The target was a nucleotide-binding protein of the universal stress protein A (UspA) family from Halobacteriales. Its binding site ran along a strand from Val126 to Thr129, flanked by a nonpolar patch around Phe21, a helix carrying Ile119 and Arg120, and a loop bearing Arg107 and Phe111. Tyr2, Asp92 and Asp94 also lay within the site.

Target sequence: MYEILMPIDTSESRGRKQAAFVTALPGASESIHVSLLYVFDDENKAETTAPRQLSGGNAAFKRLREANVGIEQVSRIGKPAEQIVSVAEELDADLLVLGGRKHSPGRSALFGSVTQSVIRQTERPVTVTGGEAAET

Starting minibinder, 63 residues: MKTLKEALLEALKLSGNKAKLSPLAENMEEIEVRVEEDEKGDYVYVYFKLKGKDYVIVFPIKR

Here is the predicted structure of the unmutated complex.
Amino acid sequence: MYEILMPIDTSESRGRKQAAFVTALPGASESIHVSLLYVFDDENKAETTAPRQLSGGNAAFKRLREANVGIEQVSRIGKPAEQIVSVAEELDADLLVLGGRKHSPGRSALFGSVTQSVIRQTERPVTVTGGEAAET
Amino acid sequence: MKTLKEALLEALKLSGNKAKLSPLAENMEEIEVRVEEDEKGDYVYVYFKLKGKDYVIVFPIKR
């Protein structure tokens, strides 16, 4: 089983694009398992809110379900980049899929601060999705 | 003939990264591999298309 860690945020567009990447992979319904992660800054919210209840998590969850991809929901409390790296180690994730790609001059990749911090802290490969929003 | 998977694995070998990419490599198109160095480390950037959309995978180089 190929284990993907997919940290999401409150952006519906980013969540959709992250899920679109996974569903485009060969054998996604048969050989890929996704852990949807949200890192809360508030313990009460972490205990009462599942990742799929956030707009980014909901968008990703729905698309993954439509493609019959196996899903697990994970909630953590703390600083996003630190928790993402920690969960990737706990799960022995094969790939991280983040949504924080920004436009940049030329072909130099420009990432959001959380995404860039994760890349610098992990030894695992990181796919970064982003760009123009896809319709339908 | 060299497949897309073989080209990607060769690029990863040059980076020293041992990450599993088996499901990914079979359908990647227009693969371009770059090694980029900054003050905080070296990274292998793999740019590719999958079903007409552009993606990037970043591999940190191990020492």

All structures and binding changes described here were computed, not observed experimentally. Each step modified the best design so far, called the template. Substituted residues always belong to the binder, and the partners they contact belong to the target.

## Step 1: positions 19, 20, 24 and 55

The substitutions were alanine 19 to methionine, lysine 20 to glutamate, leucine 24 to alanine and tyrosine 55 to glutamate. Ala19 had touched Pro125, Lys20 had engaged Tyr2 and Asp94, Leu24 had met Leu25 and Leu95, and Tyr55 had rested on Phe21 and Thr129. The variant was predicted to bind worse. It could not be placed reliably, but carboxylates facing acidic Asp94 and nonpolar Phe21 were plausible liabilities.

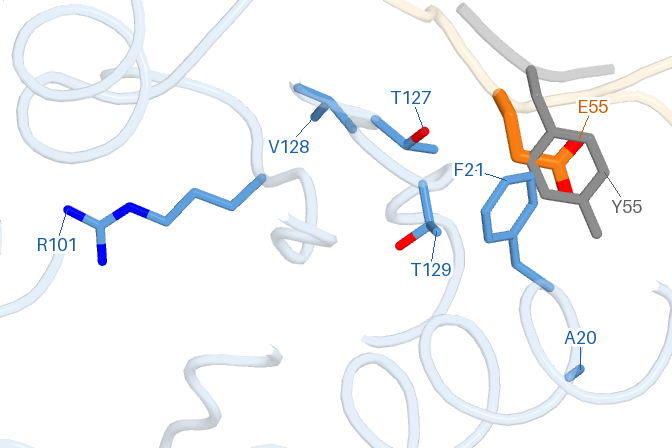
Tyrosine 55 (gray, old) to glutamate (orange, new), with target residues including Phe21 and Thr129 in blue. Here and below, any dashes link polar atoms that lie close in one sampled model; some don't hold up in repeat predictions, and the text doesn't count them.

## Step 2: positions 27, 50 and 58

Asparagine 27 was changed to valine, leucine 50 to serine and valine 58 to glutamate. Asn27 had touched Pro26, Leu50 the Phe21 patch, and Val58 both Phe111 and Ile119. This design came out behind in the prediction, with no dependable binding geometry. Polar groups at two hydrophobic contacts were probably costly to bury.

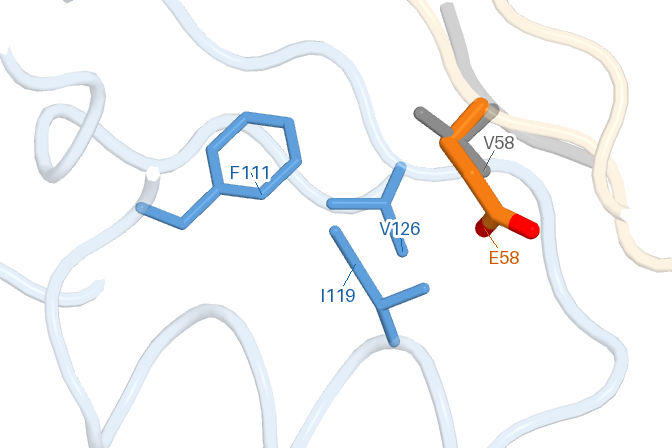
Valine 58 to glutamate, with target Phe111, Ile119 and Val126.

## Step 3: positions 20 and 30

Lysine 20 to arginine was paired with glutamate 30 to aspartate. Lys20 had formed a salt bridge with Asp94, while Glu30 had no steady partner. The pair was predicted to be helpful and entered the template. Arg20 bridged both Asp92 and Asp94 and hydrogen-bonded to the Asp92 backbone, while Asp30 grazed Arg107. The broad guanidinium group may have suited the acidic loop, although neither substitution was tested alone.

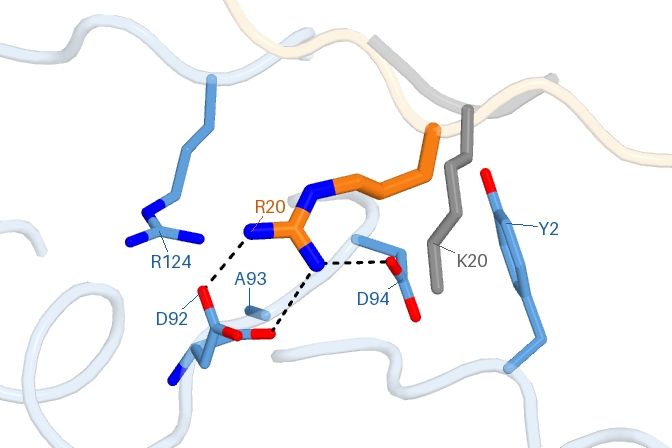
Lysine 20 to arginine, with target Tyr2, Asp92 and Asp94.

## Step 4: positions 27, 32, 40 and 55

This step changed asparagine 27 to arginine, glutamate 32 to phenylalanine, lysine 40 to arginine and tyrosine 55 to methionine. Their respective partners had been Pro26, Arg107, Arg120, and Phe21 with Thr129. By the model, the variant was less likely to bind. The partners remained, but Phe32 could not keep the salt bridge to Arg107. That loss, or removal of the aromatic ring beside Phe21, may have been responsible.

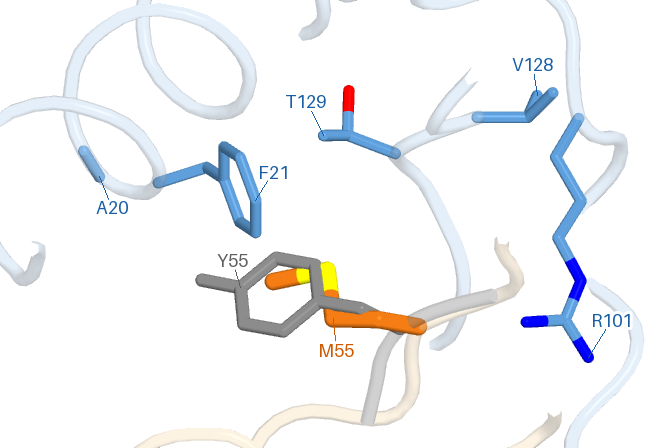
Tyrosine 55 to methionine, with target Phe21 and Thr129.

## Step 5: position 51

Lysine 51, a loop residue lying against target Ala24, was changed to isoleucine. The substitution was predicted to be harmless but offered no gain and was not kept. Ile51 made the same contact, suggesting that lysine's aliphatic stem already sufficed.

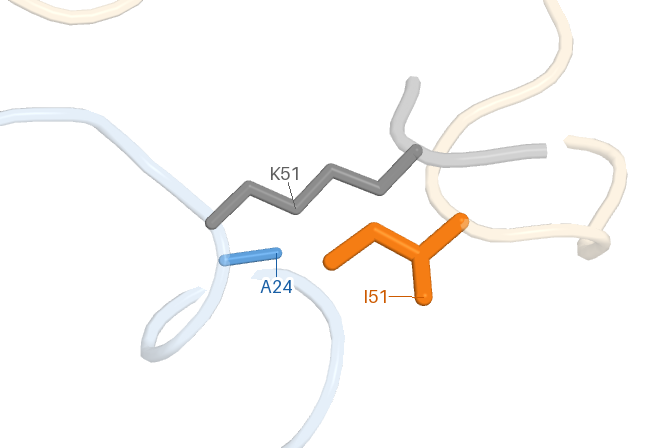
Lysine 51 to isoleucine, with target Ala24.

## Step 6: positions 18, 19, 20 and 32

The substitutions were lysine 18 to glycine, alanine 19 to lysine, arginine 20 to lysine and glutamate 32 to aspartate. The first two had made little or no contact, whereas Arg20 had paired with Asp92 and Asp94, and Glu32 with Arg107. The prediction came out about level, and the template stayed. Lys20 lost Asp92, while Asp32 kept its salt bridge. The Asp92 contact therefore appeared dispensable in this setting.

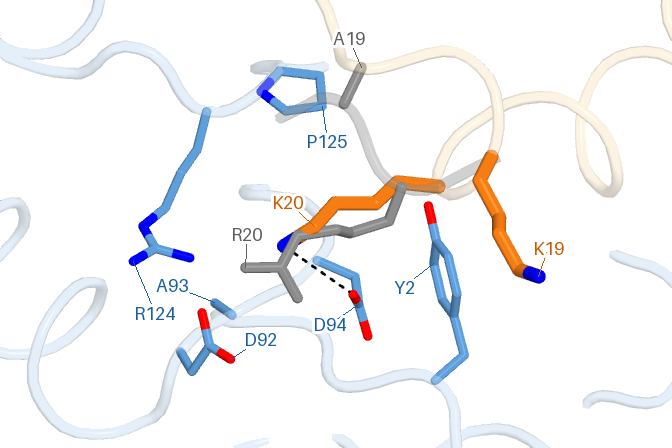
Arginine 20 to lysine and alanine 19 to lysine, with target Asp92, Asp94 and Pro125.

## Step 7: positions 42, 57 and 60

Aspartate 42 was changed to glutamate, isoleucine 57 to valine and proline 60 to leucine. Asp42 had lacked a partner, Ile57 had touched Thr127, and Pro60 had met Thr122 and Glu123. Predicted to bind better, this design became the template. Val57 retained Thr127, Leu60 only brushed Glu123, and Glu42 remained unengaged. These contacts did not explain the gain, though removing proline may have regularized the binder's third strand.

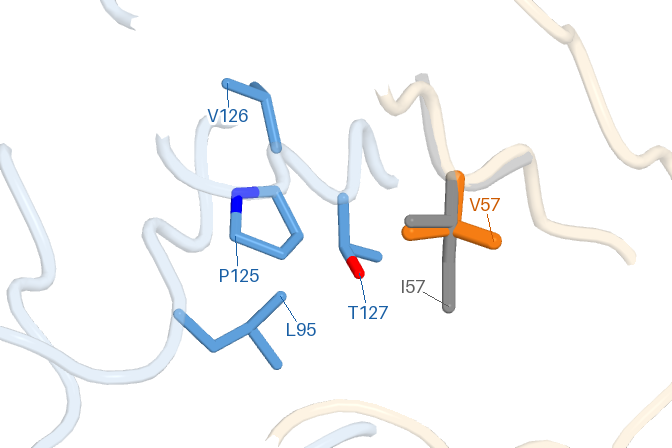
Isoleucine 57 to valine, with target Leu95 and Thr127.

## Step 8: position 34

Arginine 34, on the first strand and by now without a steady partner, was changed to glutamine. Predicted binding was essentially unchanged, and arginine was retained. Gln34 was equally detached, consistent with a peripheral position.

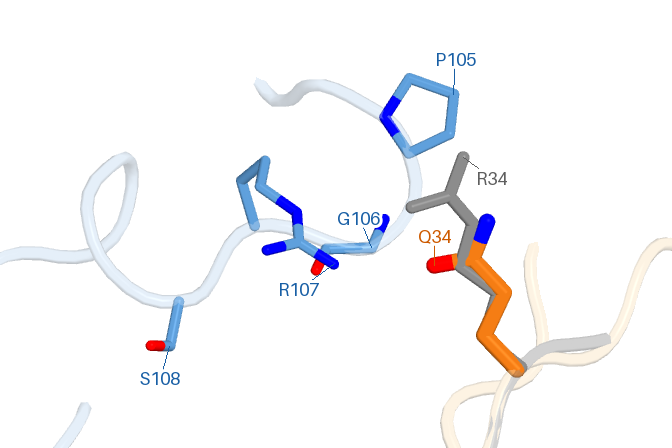
Arginine 34 to glutamine, with target Pro105 through Ser108.

## Step 9: positions 34 and 38

Arginine 34 to aspartate was combined with aspartate 38 to glutamine. Only Asp38 had held a partner, through a salt bridge to Arg120. The variant came out far behind in the prediction. The binder shifted, Gln38 lost the bridge, and Asp34 scarcely reached Arg107. The missing ion pair may have mattered, but the charge reversal at 34 could not be excluded.

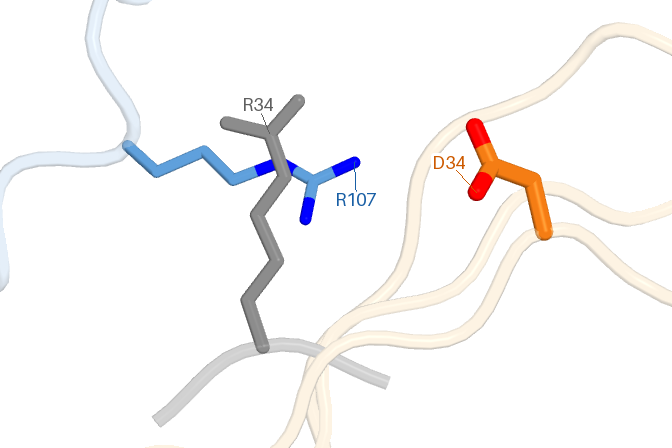
Arginine 34 to aspartate, with target Arg107.

## Step 10: positions 4, 9, 24 and 53

This step changed leucine 4 to proline, leucine 9 to glutamate, leucine 24 to valine and lysine 53 to glutamate. Only Leu24, on the second helix, had steadily touched the target, at Phe21. The model rated the design more likely to bind, and all four were carried forward. Val24 met both Phe21 and Leu25, and binder Pro23 gained contact with Tyr2. A smaller side chain perhaps let the helix settle closer, though the other substitutions may have contributed.

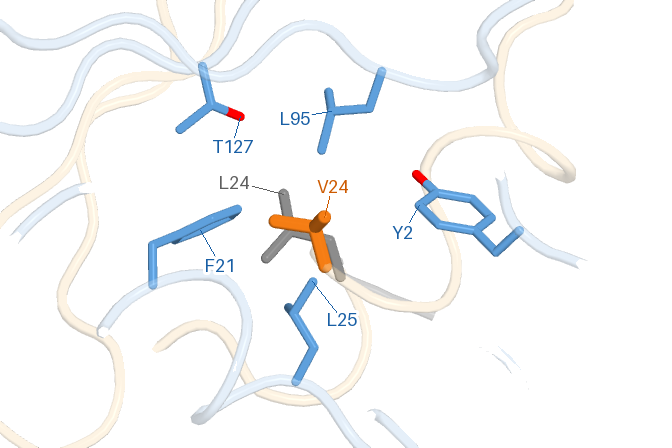
Leucine 24 to valine, with target Tyr2, Phe21 and Leu25.

## Step 11: positions 23, 34 and 58

The substitutions were proline 23 to isoleucine, arginine 34 to leucine and valine 58 to phenylalanine. Pro23 had touched Tyr2, Arg34 had been free, and Val58 had leaned on Ile119 while pairing backbones with Val126. The set was predicted to be very harmful. No reliable complex emerged, so crowding by the larger residues at 23 and 58 remained a conjecture.

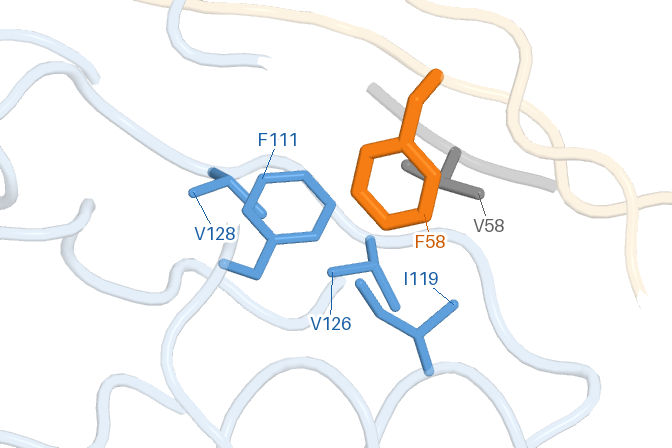
Valine 58 to phenylalanine, with target Phe111, Ile119 and Val128.

## Step 12: positions 40, 51 and 58

Valine 58 to phenylalanine was now joined by lysine 40 to glutamine and lysine 51 to glutamine. Val58 had adjoined Ile119, Lys40 had hydrogen-bonded to the Arg120 backbone, and Lys51 had touched Ala24. The design was predicted to bind worse. Phe58 preserved the strand pairing and Gln51 kept Ala24, but Gln40 lost the hydrogen bond. Either that loss or the bulk at 58 could have been the cause.

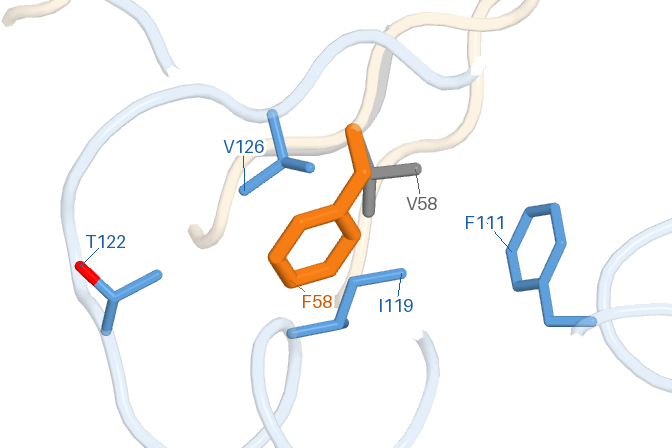
Valine 58 to phenylalanine, with target Ile119, Thr122 and Val126.

## Step 13: position 43

Tyrosine 43, which lay against Ile119 and Arg120 from the second strand, was changed to arginine. This came out ahead in the prediction and was adopted. Arg43 kept both contacts and hydrogen-bonded to the backbones of Ile119, Arg120 and Thr122, probably capping carbonyls exposed at the end of the target helix. Binder Asp38 lost its salt bridge to Arg120, which was evidently not essential here.

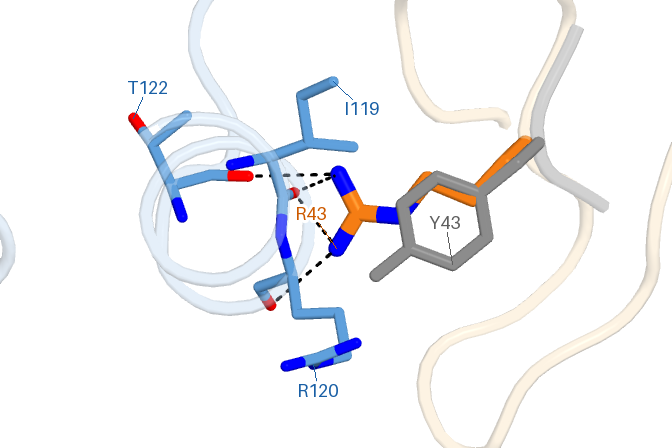
Tyrosine 43 to arginine, with target Ile119, Arg120 and Thr122.

## Step 14: positions 4, 20, 24 and 30

Three reversions, proline 4 to leucine, arginine 20 to lysine and valine 24 to leucine, accompanied aspartate 30 to arginine. Pro4 had been free, Arg20 had bridged Asp92 and Asp94, Val24 had touched Phe21, and Asp30 had paired with Arg107. By the model, binding was far less likely, and the binder's placement was uncertain. Because the restored residues had coexisted in the starting design, repulsion between Arg30 and target Arg107 was the leading suspect.

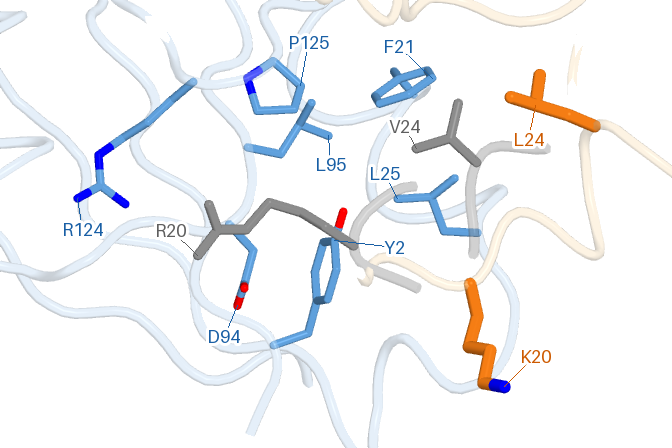
Arginine 20 to lysine and valine 24 to leucine, with target Phe21 and Asp94.

## Step 15: positions 20 and 60

Arginine 20 was changed to tyrosine and leucine 60 to arginine. Arg20 had engaged Tyr2, Asp92, Asp94 and Pro125, and Leu60 had rested on Glu123. Much worse binding was predicted. The binder moved, with Tyr20 now against Tyr2, Leu25 and Ile32, and Arg60 bonded to the Arg120 backbone. Losing the positive charge at the acidic loop probably released the second helix, although Arg60 may have shared the responsibility.

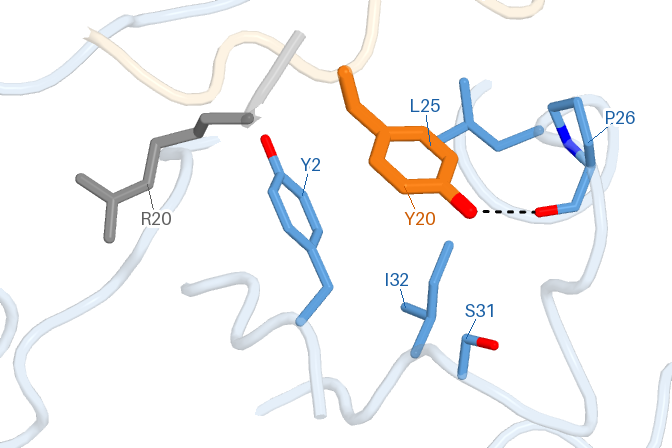
Arginine 20 to tyrosine, with target Tyr2, Leu25 and Ile32.

## Step 16: positions 55 and 56

Tyrosine 55 to isoleucine was paired with valine 56 to isoleucine. Tyr55 had covered Phe21, Thr127 and Thr129, while Val56 had touched Phe111 and Val128. The pair was predicted to be strongly harmful. Ile55 lost Thr127, Ile56 held Val128 only through the backbone, and the binder shifted, separating its Arg20 from Asp92. Side-chain shape, beyond hydrophobicity alone, seemed to matter on this strand.

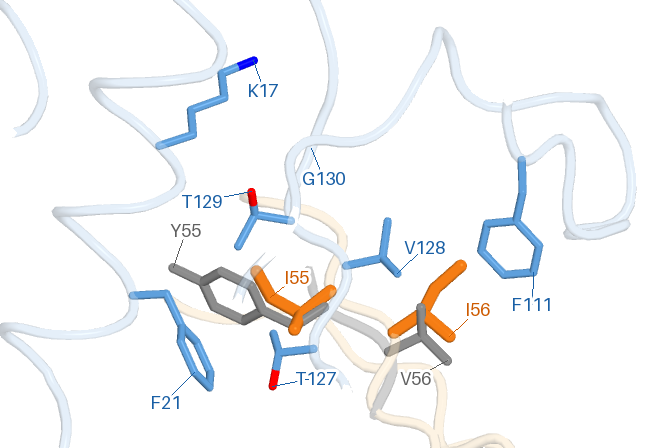
Tyrosine 55 and valine 56 to isoleucine, with target Phe21, Phe111 and Val128.

## The best design and the target's preferences

The design from step 13 was the best overall and was predicted to bind far better than the start. It carried the substitutions of steps 3, 7, 10 and 13, and its interface was modelled with confidence.

Final sequence: MKTPKEALEEALKLSGNKARLSPVAENMEDIEVRVEEDEKGERVYVYFKLKGEDYVVVFLIKR

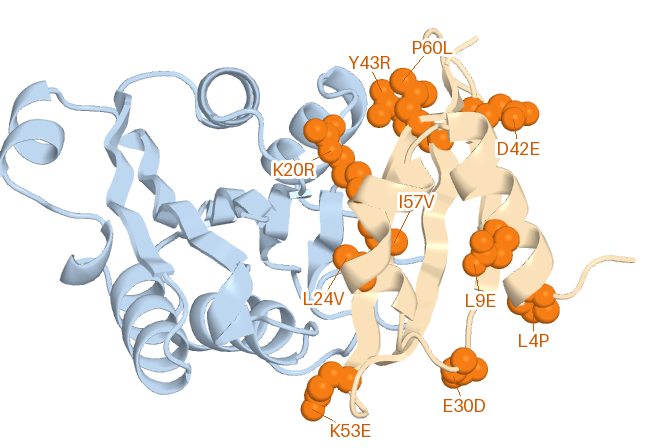
The final complex, with the target pale blue, the binder pale orange and side chains differing from the start as orange spheres.

The predictions favored a binder strand that paired its backbone with the target's, Val56 with Val128 and Val58 with Val126. Compact valines at 56 to 58 suited this strand, while binder Tyr55, Phe48, Leu50 and Val24 covered target Phe21. Around this core, the model favored a positive residue at 20 facing the acidic loop, aspartate at 30 beside target Arg107, and arginine at 43 donating hydrogen bonds to the helix end, the only gain traced to a single substitution.

Positions 34 and 51 each tolerated an uncharged replacement. The predictions argued against polar substitutions at 50 and 58, extra bulk at 56 or 58, loss of the ring at 55, removal of the positive charge at 20 and a positive charge at 30, although each was tested only alongside other substitutions.